Scientist: The target is a helix-turn-helix domain protein from an unclassified Caudoviricetes phage: MKQMKPYGLVDRNIILNKNLSLEAKGIYGILMSLDGTDFELDEICECVSEGKEVVEKALNELVNHGFISFEK

The starting binder is a nanobody, numbered sequentially along its chain: QVQLVESGGGLVQAGGSLRLSCAASGFTFSDIAIHWYRQAPGKEREWVAAISWDGSIIHYADSVKGRFTISRDNAKNTVYLQMNSLKPEDTAVYYCNVIYFRSDGSAKNYWGQGTQVTVSA

Predicted complex (target, then binder):
Amino acid sequence: MKQMKPYGLVDRNIILNKNLSLEAKGIYGILMSLDGTDFELDEICECVSEGKEVVEKALNELVNHGFISFEK
Amino acid sequence: QVQLVESGGGLVQAGGSLRLSCAASGFTFSDIAIHWYRQAPGKEREWVAAISWDGSIIHYADSVKGRFTISRDNAKNTVYLQMNSLKPEDTAVYYCNVIYFRSDGSAKNYWGQGTQVTVSA
Repeated sequence: MKQMKPYGLVDRNIILNKNLSLEAKGIYGILMSLDGTDFELDEICECVSEGKEVVEKALNELVNHGFISFEK
Repeated sequence: QVQLVESGGGLVQAGGSLRLSCAASGFTFSDIAIHWYRQAPGKEREWVAAISWDGSIIHYADSVKGRFTISRDNAKNTVYLQMNSLKPEDTAVYYCNVIYFRSDGSAKNYWGQGTQVTVSA
């Protein structure tokens, strides 16, 4: 696992968006904490107790709301 | 090679307008959602706006709603930020950003070099 910053910052305008699930908000926070580096899906999964399927669903939600991108 | 390049910054008086551009290369541009962030000297980076891959979903920070408009031109691989009614508190370096997941499970958080916007009283 790559070194994580002692803290990450998330924008209030995103984290308080009532159209995002709790899981999507949590995953967004992890992504902002990994800021500025190459990373793997598995590194994100290592930051949560849920399985990979839950993480992927949350990432997909962020794609659908226009916050992140997946290669097609 | 993947690259984000911002342009269009400059010095403008309060109440004025600027249009920023974010040119993206090395992506399949129709797959990417693009964010604008800004960072004033001595302050933390602040999210400003986002636009989905097809332009159908747009988000703004409360501080810029009604004054800034994000748009995209997929033929030119470019996202724009039209900034109207500029205030001195809008002074910052403006960055575009893409968080991009590849099909192999790898991902990267891409940032441009930034473009300076200075709004004088």

Where do they meet?

Colleague: The binder's CDR3 runs along target residues 68 to 72 and 38 to 41, with its F101 among hydrophobic target side chains. CDR1 and CDR2 meet the target between H65 and K72, while the framework reaches L9 to I14, Y28 and D35. All structures and effects on binding here are computed predictions, not measurements.

Scientist: True or false: K108Y in the binder's CDR3 would boost predicted affinity.

Colleague: False; predicted affinity stays level. Lysine forms a salt bridge with target D38, whereas tyrosine only rests against it. That charge pair appears dispensable, and the starting design remains the parent.

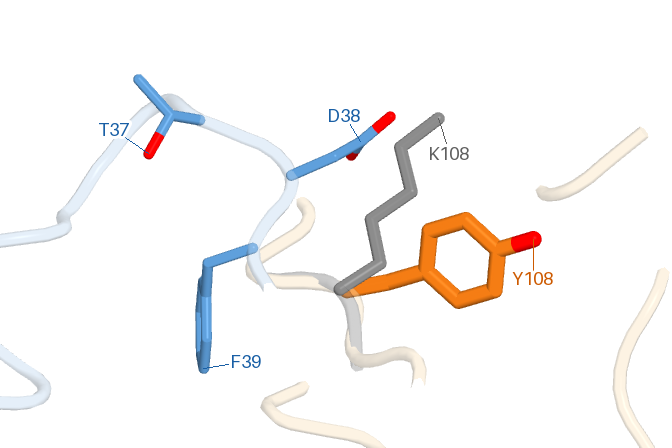
K108Y beside target T37, D38 and F39, with the old side chain gray, the new one orange and target residues blue. The close-ups each come from a single predicted structure, whose polar contacts are dashed; the description keeps to bonds found in a majority of the models.

Scientist: Could A33L+S103L strengthen predicted binding?

Colleague: No, it is predicted to weaken binding. In the parent, CDR1's A33 lies against target G66 and hydrogen-bonds through its backbone to S69, while CDR3's S103 hydrogen-bonds to target E71. The variant has no reliable modelled pose. Crowding at 33 or loss of the serine hydroxyl could be responsible.

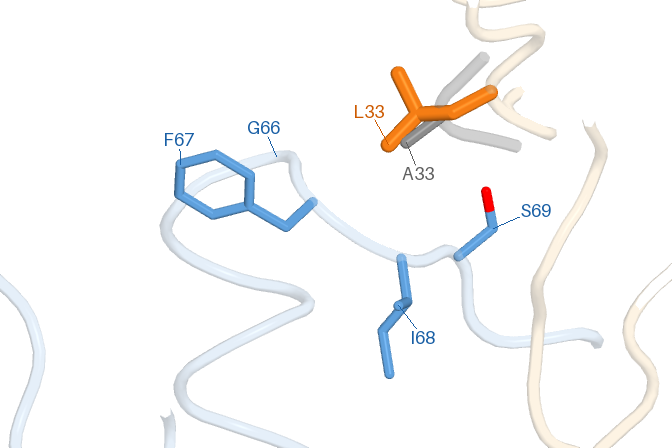
A33L near target G66, F67, I68 and S69.

Scientist: What's A33D alone likely to do to binding?

Colleague: It is expected to diminish it sharply. Again, the binder finds no convincing placement. Alanine fits close against target G66, where a carboxylate would plausibly lose water without gaining a positive partner.

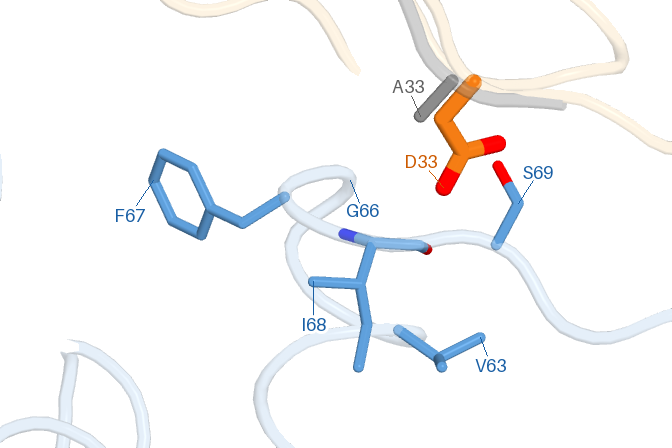
A33D near target V63 and G66 through S69.

Scientist: With F101Y+R102Y in CDR3, would you call the binder stronger or weaker?

Colleague: Weaker, by prediction. The parent's F101 nestles among target L31, F39, I44, L59, I68 and F70, and its R102 leans on target E71. The variant's pose is uncertain. A hydroxyl may suit that oily pocket poorly, but the two mutations can't be separated.

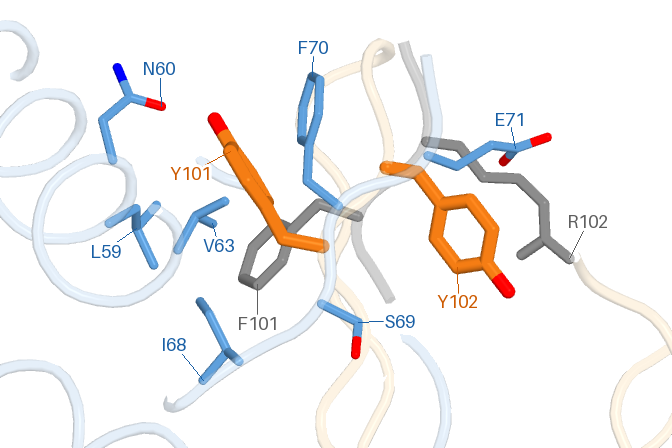
F101Y+R102Y with target L59, N60, V63 and I68 through E71.

Scientist: Is binding gained or reduced with A33Y+A107L?

Colleague: Reduced, in the prediction. Y33 adds contact with target F67. In CDR3, L107 keeps alanine's contacts with target F39 and reaches L31, I44 and L59. Other contacts form too, but binder D31, I57 and H59 lose their packing on target K72, H65 and F67. The added bulk may shift the binder out of its fit.

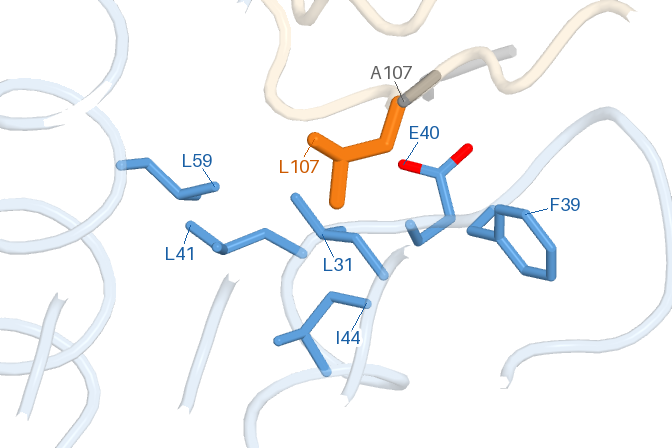
A107L among target L31, F39, E40, L41, I44 and L59.

Scientist: True or false: D31E+Y100N would raise computed affinity.

Colleague: True, predicted affinity goes up, and this variant becomes the parent. In CDR1, the longer E31 keeps the hydrogen bond to target K72's backbone and now lies against E71, despite their like charges. In CDR3, N100 retains tyrosine's contacts with target S69 and E71 and adds hydrogen bonds to E71. Binder T28 also bonds to E71, though binder Y37 loses its bond to target Y28. This pair alone can't tell us which mutation helps.

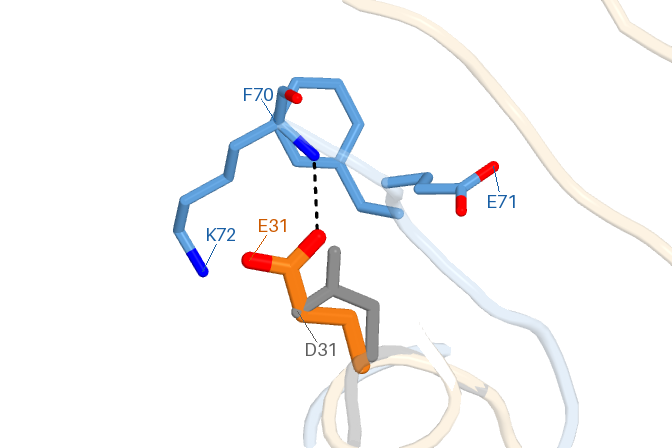
D31E beside target F70, E71 and K72.

Scientist: Could E31N+A107V improve on that?

Colleague: No, predicted binding goes down. N31 loses the bond to target K72 and only grazes S69 through E71. V107 keeps the backbone bond to target F39 but leans on I44, while binder F101 loses L31, F39 and I44. Valine may be competing for F101's pocket, though the shorter residue at 31 could also be costly.

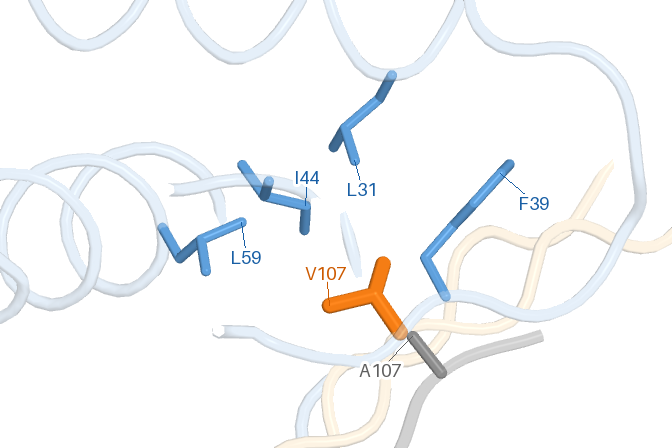
A107V with target L31, F39, I44 and L59.

Scientist: What's G105S in CDR3 likely to do?

Colleague: It is predicted to diminish binding. Both residues make the same backbone hydrogen bond with target L41, and binder I99 and S103 even gain backbone bonds, so the contacts don't explain it. Perhaps the loop needs a bend that glycine adopts more easily.

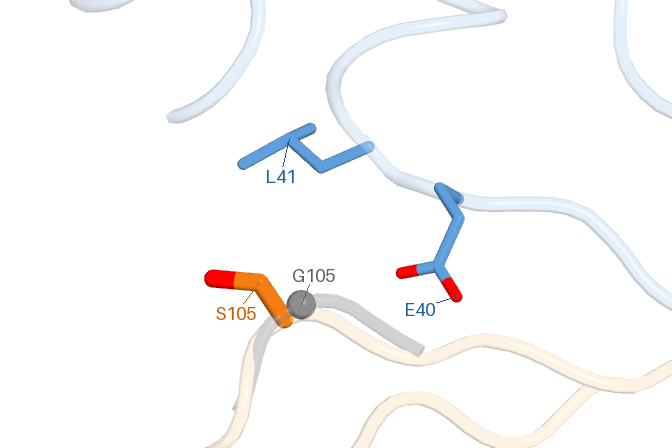
G105S beside target E40 and L41.

Scientist: Would I57Y+N100D make a stronger or weaker binder?

Colleague: Much weaker, according to the prediction. The parent's I57, in CDR2, rests on target H65, and its N100 hydrogen-bonds to target E71. No dependable pose emerges for the variant. Aspartate could repel E71, and tyrosine could crowd H65.

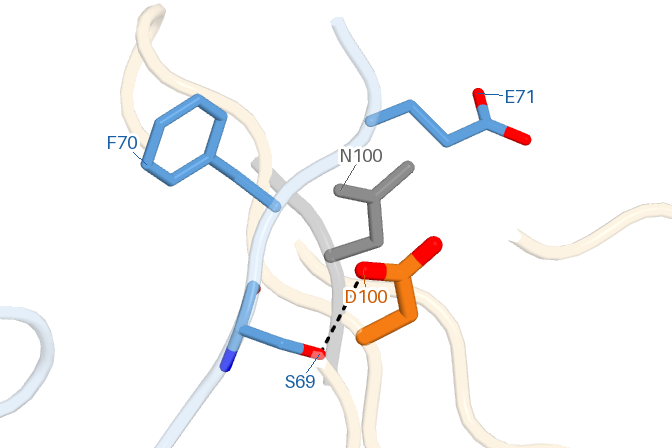
N100D near target S69, F70 and E71.

Scientist: Is binding gained or reduced with I99Q in CDR3?

Colleague: Predicted binding is greatly reduced. Glutamine keeps isoleucine's contact with target I68 and its backbone pairing with S69, while binder F101 trades target F39 for F70. Those changes look modest for such a loss, so I infer that a polar amide is unwelcome on this hydrophobic surface.

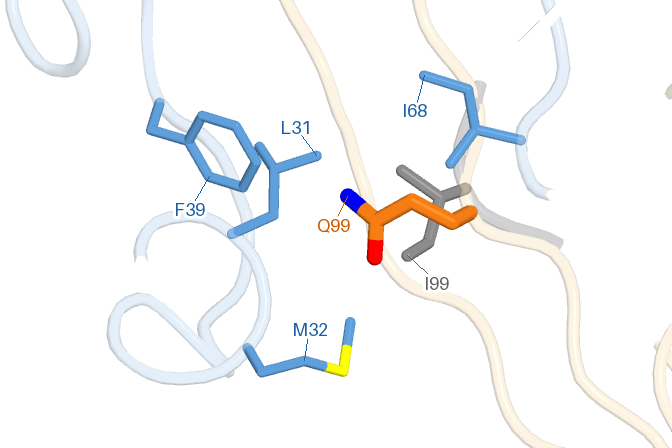
I99Q with target L31, M32, F39 and I68.

Scientist: True or false: F27L+A107Q would boost modelled affinity.

Colleague: False; predicted affinity falls steeply. In the parent, CDR1's F27 touches target E71 and A107 lies on target F39. The variant can't be placed with confidence. Glutamine brings bulk and polarity to the pocket's edge, while losing F27 might reshape CDR1.

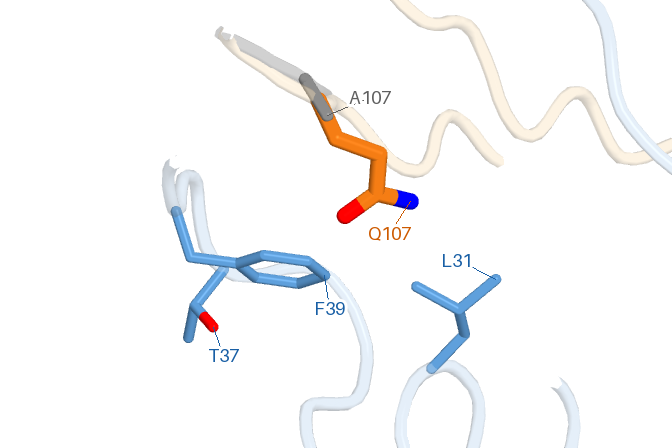
A107Q near target L31, T37 and F39.

Scientist: Could I57V+N109F strengthen predicted binding?

Colleague: Yes, it is expected to boost binding, and this is the new parent. V57 keeps isoleucine's contact with target H65. In CDR3, N109 has a backbone bond with target T37, whereas F109 settles against L31, M32, D35 and F39. Binder W111 also gains contact with D35. Covering that largely hydrophobic patch with a ring is the likelier explanation, although neither mutation appears alone.

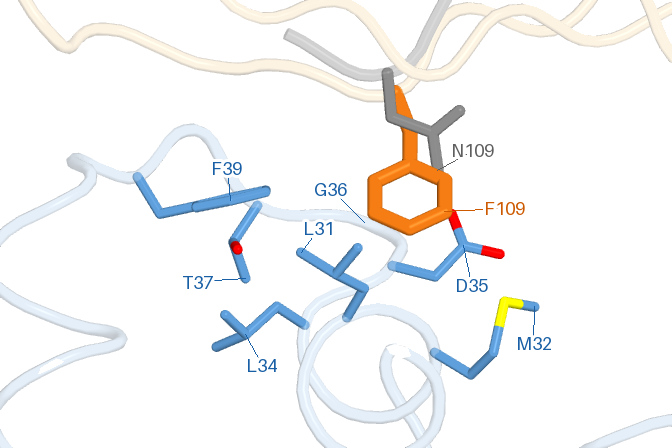
N109F among target L31, M32, L34 through T37, and F39.

Scientist: What's A107G likely to do to binding?

Colleague: Likely nothing, by prediction, so the parent keeps alanine. Glycine loses the packing against target F39 but retains the backbone bond, and binder F101 picks up target L41. The backbone seems to matter more here than the methyl group.

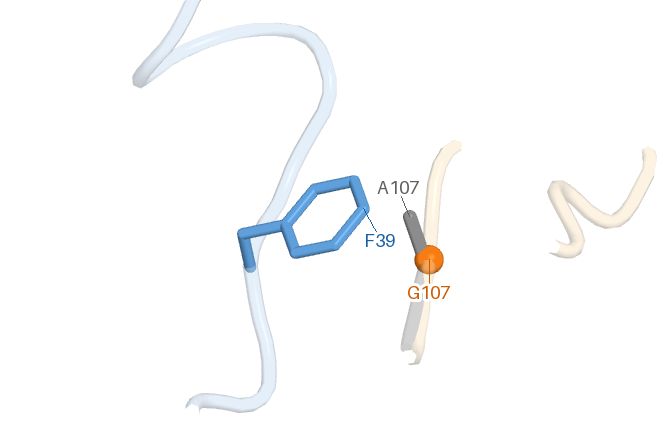
A107G beside target F39.

Scientist: With R102V, would you call the binder stronger or weaker?

Colleague: Weaker, as modelled. In this parent, R102 forms a salt bridge with target E71, while valine merely brushes F70 and E71. Binder T28 gains a hydrogen bond to E71, but that apparently doesn't replace a positive charge beside the glutamate.

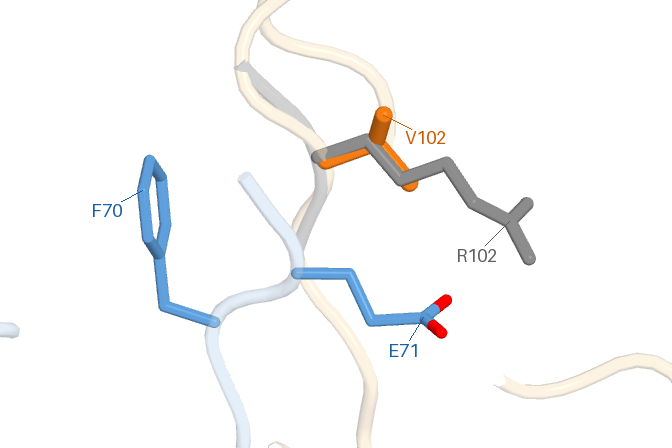
R102V beside target F70 and E71.

Scientist: Is binding gained or reduced with N100Y?

Colleague: Gained, in the prediction, and the mutation is carried forward. The restored tyrosine lies on target S69 and E71 without asparagine's hydrogen bond. Binder F27 and T28 let go of E71, but S103 bonds to it. Binder E31 now rests against target K72 and loses its close like-charge pairing with E71. This hints that D31E drove the earlier gain, although the background has since changed.

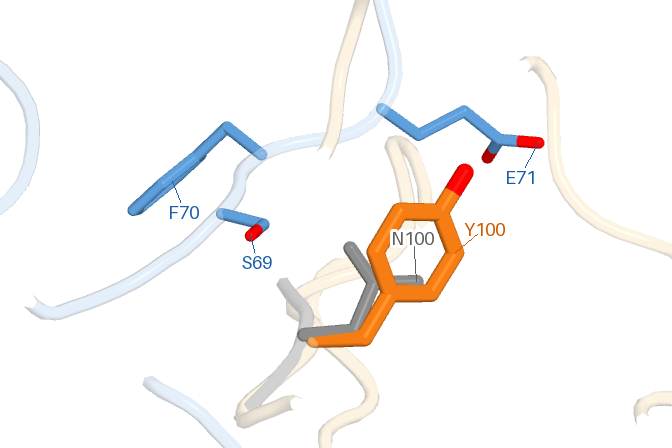
N100Y with target S69, F70 and E71.

Scientist: True or false: D104Y in CDR3 would raise computed affinity.

Colleague: False; predicted affinity drops sharply. Aspartate hardly reaches target E40, and tyrosine makes no consistent target contact, so the interface doesn't explain the loss. D104 may help shape the loop.

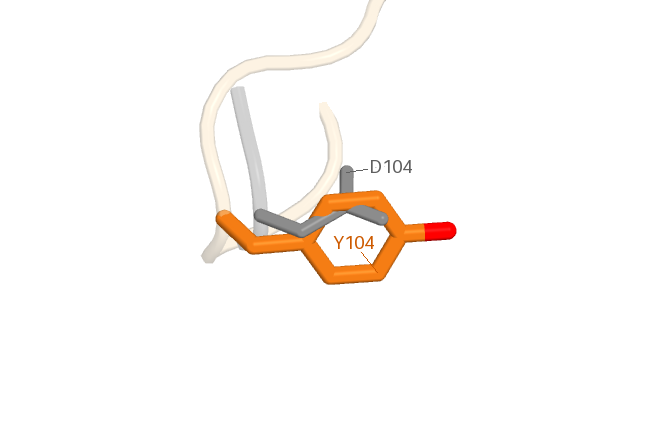
D104Y, with no target residue close enough to be drawn.

Scientist: Which design comes out best overall?

Colleague: The one carrying D31E+I57V+N109F, with position 100 back to tyrosine. It is predicted to bind far better than the start, with moderate confidence in the interface. Its sequence is: QVQLVESGGGLVQAGGSLRLSCAASGFTFSEIAIHWYRQAPGKEREWVAAISWDGSVIHYADSVKGRFTISRDNAKNTVYLQMNSLKPEDTAVYYCNVIYFRSDGSAKFYWGQGTQVTVSA

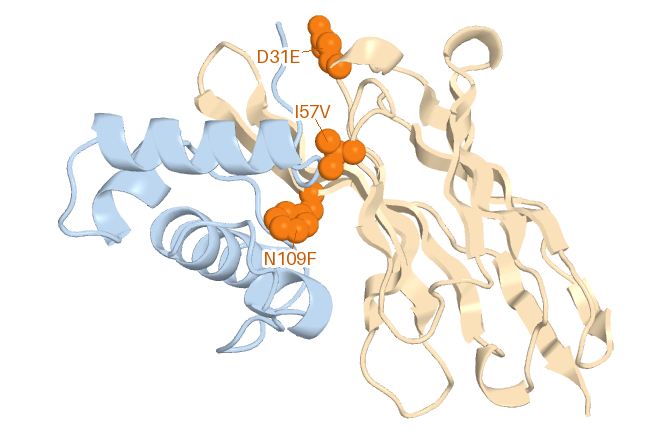
The final complex, with the target pale blue, the binder pale orange and side chains that differ from the start as orange spheres.

Scientist: So what does this target want from a binder?

Colleague: The predictions favor a CDR3 that pairs its backbone with both sides of a hydrophobic pocket: binder I99 and F101 with target S69 and E71, and binder G105 and A107 with target L41 and F39. They favor hydrophobic side chains at binder 99, 101 and 109, with F101 filling the pocket and F109 covering target L31, M32 and F39.

Around the target's E71 and K72, they favor binder E31, Y100, R102 and S103, although R102's salt bridge doesn't persist in the final model. Binder A33, H35, V57 and H59 cover target H65 to F67, and framework W47 rests on target D11, N13 and I14.

The predictions also favor keeping binder 33 and 107 small, since every variant enlarging them fares worse, albeit mostly alongside another mutation. They argue against negative charge at 33 and probably 100, and polar groups at 99 and probably 101. They support preserving G105 and D104, which may matter for loop shape. Extra contacts alone don't assure better predicted binding, particularly when they come at the expense of the existing fit.